A phenylalanine on a helix of the target, a bacteriocin immunity protein from Lacticaseibacillus, sits at the centre of the site, ringed by side chains of the starting nanobody.

Target sequence: MAVDEKQALIAKMLKLQHLFEPQTDEISQEVVVKIKQVVDRLAKKRIQGANIEPEVHPVSIFIRDRMLDHHYQITAEQRDALFDMEEAAQEIAKKFFISFPGISGPL

Starting nanobody: QVQLVESGGGLVQAGGSLRLSCAASGSTSSINVMGWYRQAPGKERELVAAIILASGLTYYADSVKGRFTISRDNAKNTVYLQMNSLKPEDTAVYYCAARLRDTDAVYWGQGTQVTVSS

This is the structural model for those sequences.
Amino acid sequence: MAVDEKQALIAKMLKLQHLFEPQTDEISQEVVVKIKQVVDRLAKKRIQGANIEPEVHPVSIFIRDRMLDHHYQITAEQRDALFDMEEAAQEIAKKFFISFPGISGPL
Amino acid sequence: QVQLVESGGGLVQAGGSLRLSCAASGSTSSINVMGWYRQAPGKERELVAAIILASGLTYYADSVKGRFTISRDNAKNTVYLQMNSLKPEDTAVYYCAARLRDTDAVYWGQGTQVTVSS
């Protein structure tokens, strides 16, 4: 059976969370907190379709801004998991764009 | 309760550029996606580009990737379509569309003609 795309995204987010959990510095712990909060929100039934990627996006921005501005370094495993999460969220959103309404013309 | 007003269409030579604008007014706070469709004579309407307003995530049809750029100005409730390296195949009426978050309702603009001559 096909895996629910939202559940597959949550699994990728939990993998990313687990890769940061052993790191005790303040930035890594905030990454863990942000991921936990988003996973909880994604479990809500009302978060679907085009609303999913905007919930995930702030996690990506937090990590990437710290890499740029604070010399925050992440492992290759963390980077790959970050990309996997971002790609999964974007693919859900892109499928929603493709099914964007089927009205054949103006009015 | 959303009105969309397009502008920026016109006649341009192949290889040229145009920038389309779509200004939204009315109950705009519930819009979550805005985008551009086009329809050429004798063809089905196709999605060209779209943007999620909250995140800025964009989508492009394969036929326009690398040539067209959708962008937003959330303060003005406006989205833009920068069209570069235009080809005769891009000739169509371009329609702005806005999708509402809670109702999945879609509002359409009146359309603006883009004509690319050889």

That residue is the target's Phe97. Numbering runs sequentially along each chain, without an antibody scheme, and every swap is in the binder. All structures and binding effects here are computed, not measured, and may be mistaken. Each step is compared with the current lead, initially the starting nanobody.

## Step 1: Along CDR2

S55I+T58A+Y59S replaces a serine that hydrogen-bonds to target Glu53 and touches His57, a threonine grazing target Phe97, and a tyrosine lying against target Lys94, Phe97 and Ile98. Is this a better binder?

No, it is predicted to be poorer, and no reliable pose emerges. Losing a hydrogen bond and a broad ring together may explain it.

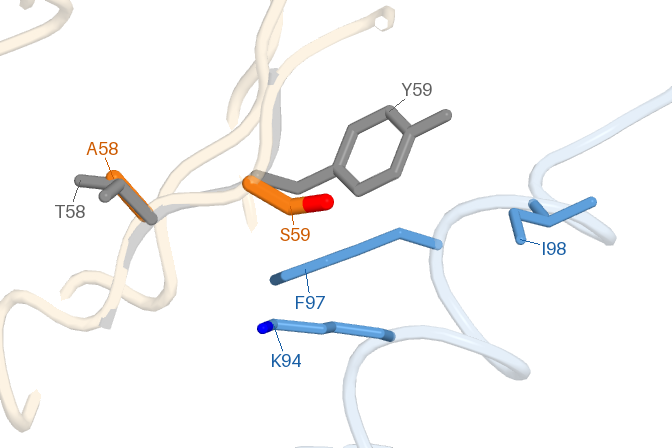
Y59S+T58A, laid onto the earlier pose, near target Lys94, Phe97 and Ile98, with old side chains gray, new ones orange and target residues blue. Dashes in these pictures mark polar contacts in a single prediction; a bond that most other predictions lack is treated as absent in the text.

## Step 2: Proline and glutamate

V33P+I51V+Y59E changes CDR1's Val33, which touches target Phe97, along with Ile51, which has no steady contact, and Tyr59. Is this a stronger or weaker candidate?

Much weaker, the prediction suggests, with no dependable placement. Proline may distort the loop, and glutamate brings charge to a largely nonpolar patch.

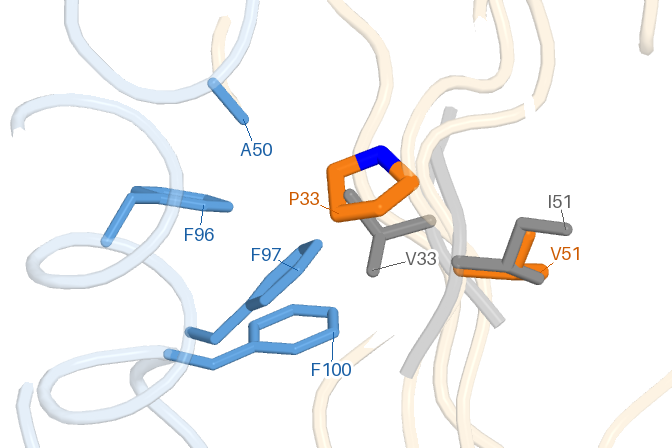
V33P+I51V with target Ala50, Phe96, Phe97 and Phe100.

## Step 3: CDR1 and CDR2 together

In N32D+L57Q+Y59F, the outgoing asparagine hydrogen-bonds to target Asn51, the leucine rests against target Glu53 and Gln90, and Tyr59 loses only its hydroxyl. Is the change favourable?

No, it is computed to be strongly unfavourable, leaving the pose uncertain. Aspartate cannot donate a side-chain hydrogen bond as asparagine can, though any of these swaps could be responsible.

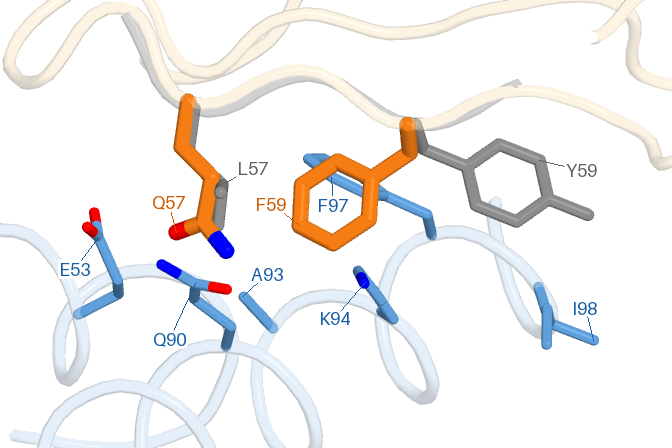
Y59F+L57Q, laid onto the earlier pose, near target Glu53, Gln90, Lys94 and Phe97.

## Step 4: Reaching into CDR3

S55Q+Y59W+R99E enlarges Ser55 and Tyr59 and reverses the charge of Arg99, which leans on target Phe96 and Phe100. What happens to affinity?

Predicted affinity falls sharply, and the binder finds no convincing position. A carboxylate probably suits those target rings poorly, and the larger CDR2 residues may not fit.

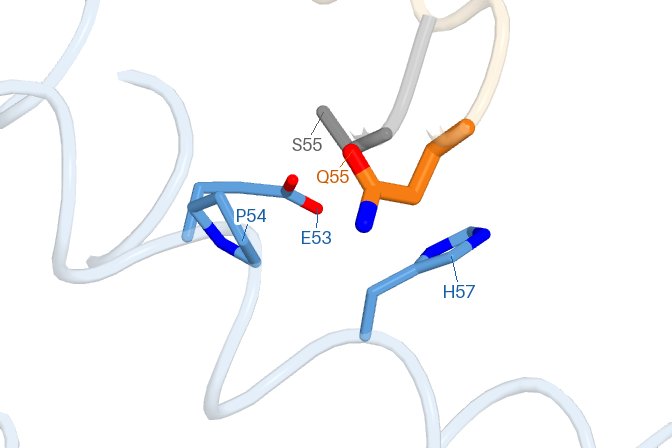
S55Q beside target Glu53, Pro54 and His57.

## Step 5: Positions 57 and 106

L57I+V106W reshapes the leucine beside target Glu53 and Gln90 and enlarges a CDR3 valine with no steady contact. Does this make a better binder?

No, a far poorer one is predicted, without a trustworthy pose. The contacts offer no clear explanation.

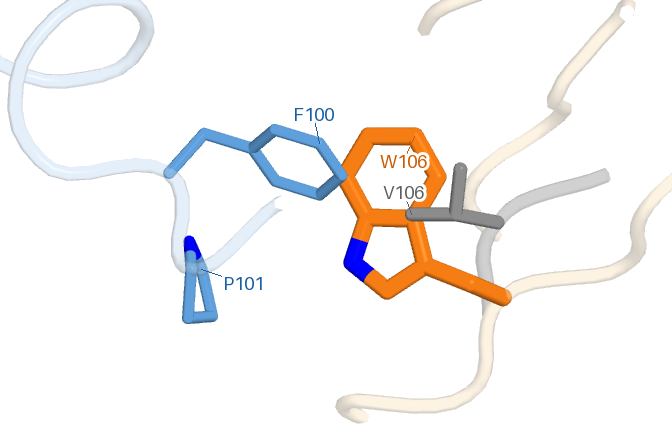
V106W near target Phe100 and Pro101.

## Step 6: Larger side chains

V33M+A54Y adds bulk where Val33 meets target Phe97 and Ala54 meets target Pro54. Is the candidate stronger or weaker?

Far weaker, according to the prediction, and its placement is unresolved. These small residues may already fill the available space.

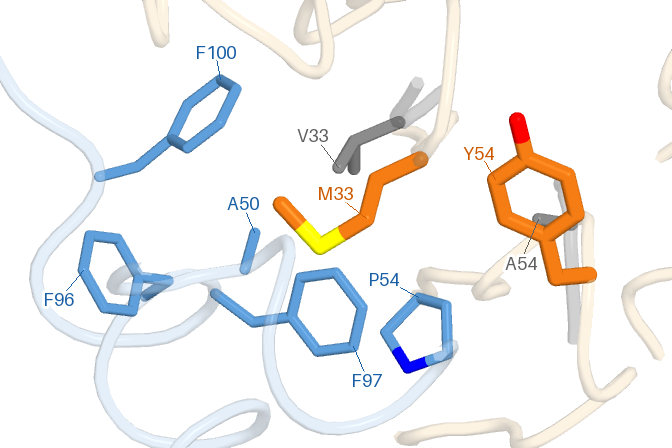
V33M+A54Y with target Pro54, Phe96, Phe97 and Phe100.

## Step 7: Aromatic swaps

L57F+R99Y+D104Y puts rings in place of Leu57, by target Glu53 and Gln90; Arg99, on target Phe96 and Phe100; and Asp104, which brushes target Phe96. Is this favourable?

Yes, it is predicted to be highly favourable, and all three swaps enter the current lead. Phe57 lies across target Gln90, Ala93, Lys94 and Phe97. Tyr99 meets target Asn51, Phe96 and Phe100, while Tyr104 hydrogen-bonds to the backbone of target Arg46.

Elsewhere, binder Asn32 and Tyr37 gain hydrogen bonds to the target backbone at Ala50 and Phe97 respectively. Flat rings plausibly cover this aromatic surface better, but no single swap can be credited.

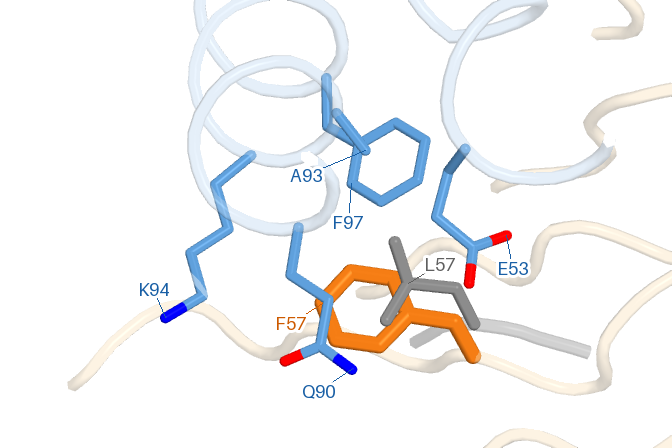
L57F against target Gln90, Ala93, Lys94 and Phe97.

## Step 8: Positions 57 and 99

F57L+Y99N restores leucine by the target's Phe97 helix and puts a small amide where tyrosine meets target Phe96 and Phe100. How does affinity respond?

It drops steeply in the prediction, and no reliable pose remains. Reduced nonpolar coverage at one or both positions is the likely cause.

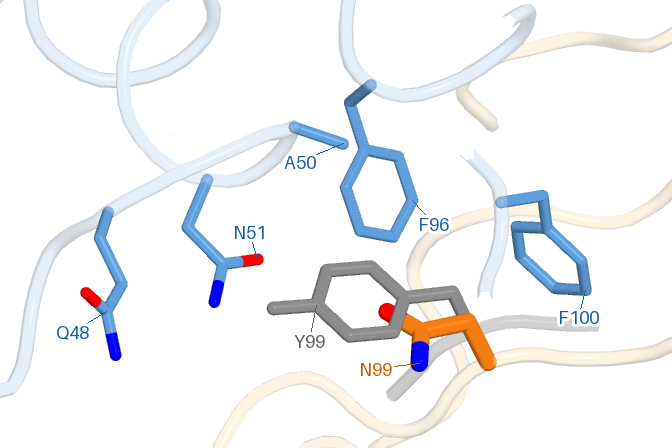
Y99N near target Asn51, Phe96 and Phe100.

## Step 9: Leucine, glycine and glutamate

Y59L+R101G+Y104E alters Tyr59, on target Lys94, Phe97 and Ile98; Arg101, which touches target Asn51 and bonds to it through its backbone; and Tyr104, bonded to target Arg46. Is this binder better?

No, it is modelled as much poorer. Glu104 forms a salt bridge with target Arg46, but Leu59 misses target Ile98, and Gly101 keeps only the backbone bond. Binder Asn32 also loses its bond to target Ala50. The new charge pair apparently cannot repay these losses.

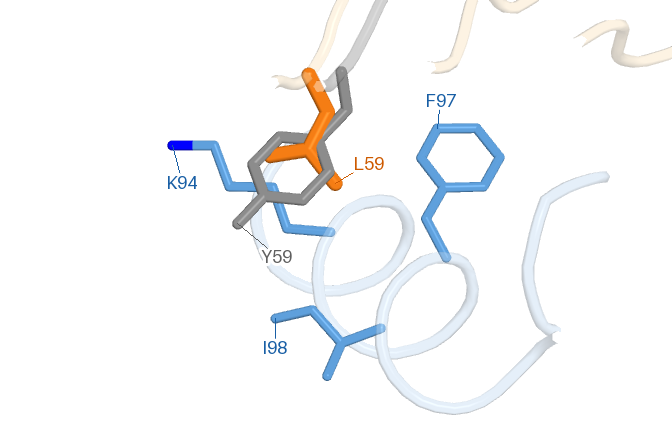
Y59L beside target Lys94, Phe97 and Ile98.

## Step 10: Redistributing bulk

F57S+A97I+V106W shrinks the ring on the target helix and enlarges Ala97 and Val106, which both now touch target Phe100. Stronger candidate, or weaker?

Much weaker, by prediction, and the pose shifts. Ser57 hydrogen-bonds to target Glu53 and Trp106 reaches target Phe96, Phe97 and Phe100. However, Ile97 has no steady contact, and binder Leu47 and Tyr59 leave target Ile98. New contacts seem to come at the expense of the existing fit.

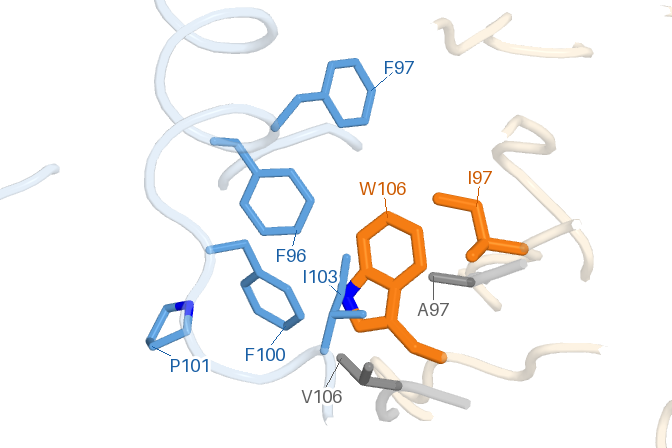
V106W+A97I with target Phe96, Phe97, Phe100 and Pro101.

## Step 11: Both alanines

A50I+Y59D+A97R replaces binder Ala50 and Tyr59, both against target Phe97, and binder Ala97, against target Phe100. Is that a favourable change?

No, it is expected to be very unfavourable, and the pose is indeterminate. Crowding and buried charge are both plausible causes.

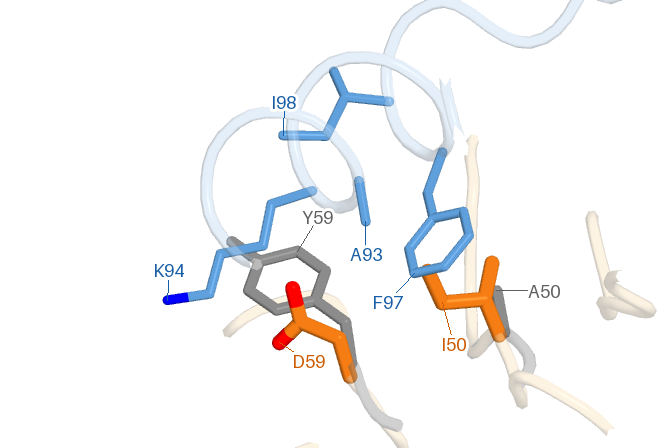
Y59D+A50I, laid onto the earlier pose, near target Lys94, Phe97 and Ile98.

## Step 12: Within CDR3

L100F+R101Y replaces a leucine that skims target Asn51 and the arginine that rests against it. What becomes of affinity?

Computed affinity falls. Tyr101 preserves the arginine's contacts, but Phe100 of the binder finds no steady partner. Framework Tyr37 and Arg45 lose target Ile103, and Tyr37 also loses target Phe100, suggesting a disturbed fit beyond the loop.

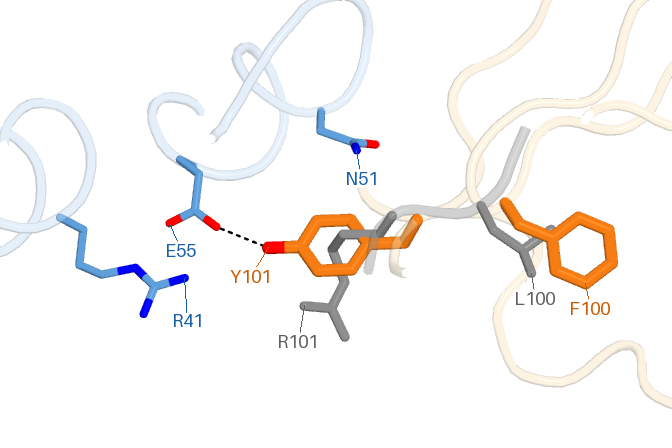
R101Y+L100F with target Arg41, Asn51 and Glu55.

## Step 13: The CDR3 tyrosines

Y99F+Y104K removes the hydroxyl from the ring touching target Asn51, Phe96 and Phe100, and replaces the tyrosine bonded to target Arg46's backbone. Is this a better binder?

Yes, it is predicted to be better, and both swaps join the current lead. Phe99 keeps its aromatic partners and trades target Asn51 for Ala50, while Lys104 retains the backbone bond. A wholly nonpolar ring may suit this spot, although either swap could supply the gain.

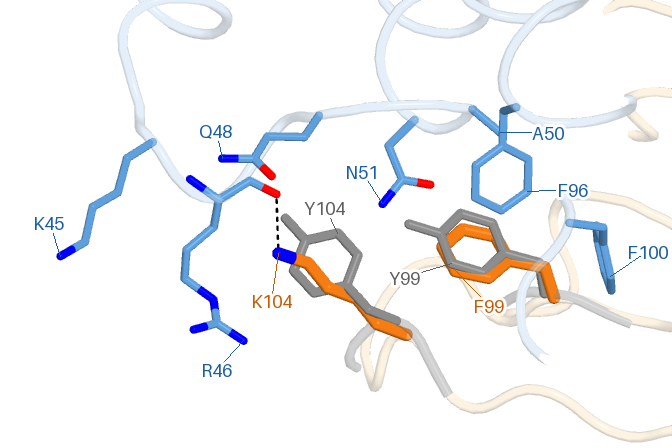
Y99F+Y104K with target Arg46, Ala50, Phe96 and Phe100.

## Step 14: Positions 32 and 99

N32D+F99Y changes the asparagine bonded to target Ala50 and Asn51 and returns a hydroxyl to the ring on target Phe96 and Phe100. Is the candidate stronger or weaker?

Far weaker, the calculation indicates, with no credible pose. Tyr99 was accommodated earlier, so suspicion falls on Asp32, which cannot donate a bond to a backbone carbonyl.

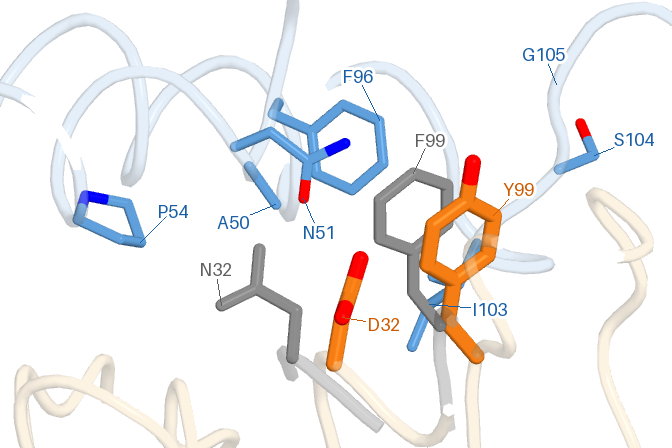
F99Y+N32D near target Ala50, Asn51 and Phe96.

## Step 15: Lysine, glycine and tryptophan

I51K+A97G+F99W changes the non-contacting Ile51, the alanine on target Phe100, and the ring against target Ala50, Phe96 and Phe100. Is this favourable?

No, the predicted effect is unfavourable. Lys51 and Gly97 make no steady contact, and Trp99 keeps the target rings but loses target Ala50. Other contacts rearrange in both directions, so the cause is unclear.

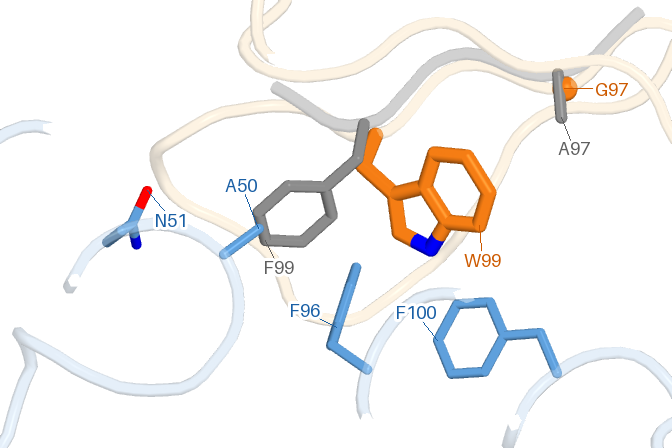
F99W+A97G with target Ala50, Asn51, Phe96 and Phe100.

## Step 16: Returning to CDR2

A50Q+S55T+Y59M replaces binder Ala50 and Tyr59, which flank target Phe97, and the serine bonded to target Glu53. Where does affinity go?

Sharply down in the model, with no settled pose. Threonine keeps a hydroxyl, but glutamine may crowd target Phe97 and methionine lacks tyrosine's flat face.

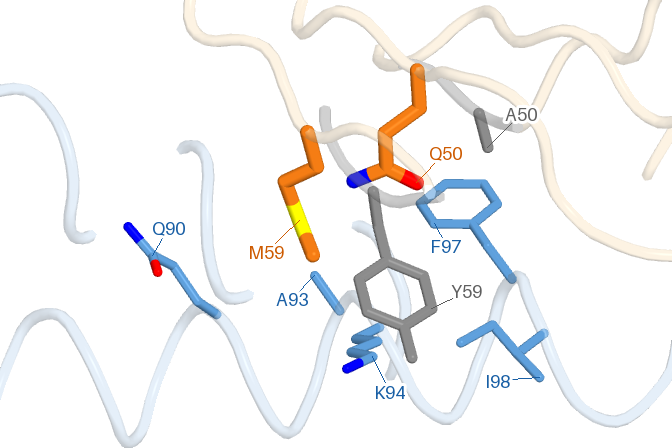
Y59M+A50Q near target Lys94, Phe97 and Ile98.

## Step 17: Positions 32, 57 and 59

N32D+F57M+Y59R alters the asparagine bonded to target Ala50 and Asn51 and both CDR2 rings on target Phe97. Does a better binder result?

No, a much poorer one is predicted, and its position is uncertain. Flexible chains probably replace the rings badly, and Asp32 is again suspect.

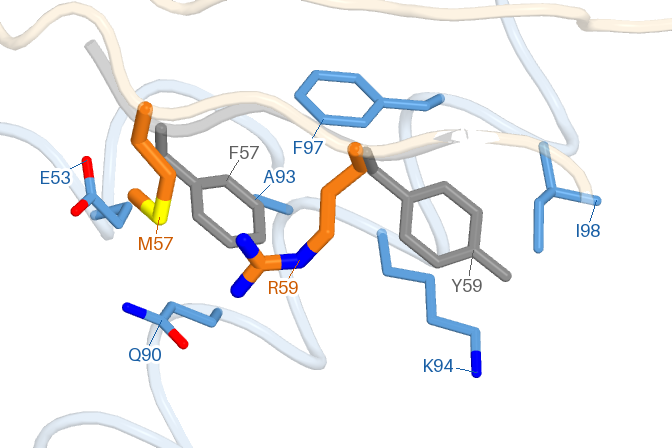
Y59R+F57M, laid onto the earlier pose, near target Gln90, Lys94, Phe97 and Ile98.

## What the target wants

The best design comes from step 13 and carries L57F+R99F+D104K relative to the start. It is predicted to bind far better, with a confidently modelled interface.

Final nanobody: QVQLVESGGGLVQAGGSLRLSCAASGSTSSINVMGWYRQAPGKERELVAAIILASGFTYYADSVKGRFTISRDNAKNTVYLQMNSLKPEDTAVYYCAAFLRDTKAVYWGQGTQVTVSS

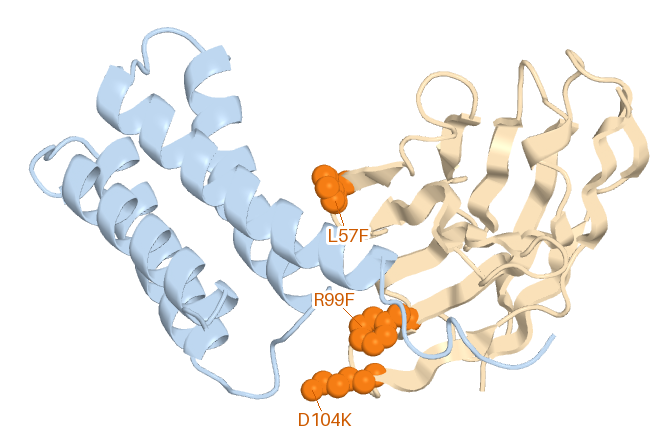
The whole final complex, with the target pale blue, the binder pale orange and side chains that differ from the start as orange spheres.

The predictions favor nonpolar coverage of the target's phenylalanines. Binder Phe57 and Tyr59 supply rings beside target Phe97, with Val33, Leu47, Ala50 and Ile52 completing the enclosure. Binder Phe99 covers target Phe96 and Phe100, and compact Ala97 and Val106 join framework Tyr37 and Trp108 around target Phe100.

They also favor hydrogen-bond donors at the edges: binder Asn32 for target Ala50 and Asn51, Ser55 for target Glu53, and Lys104 for the backbone of target Arg46.

They disfavor aspartate at binder position 32, replacing Tyr59, losing the rings at 57 and 99, and adding bulk at 33, 50, 54, 97 or 106. Because swaps always came in groups, these preferences are inferred from combinations.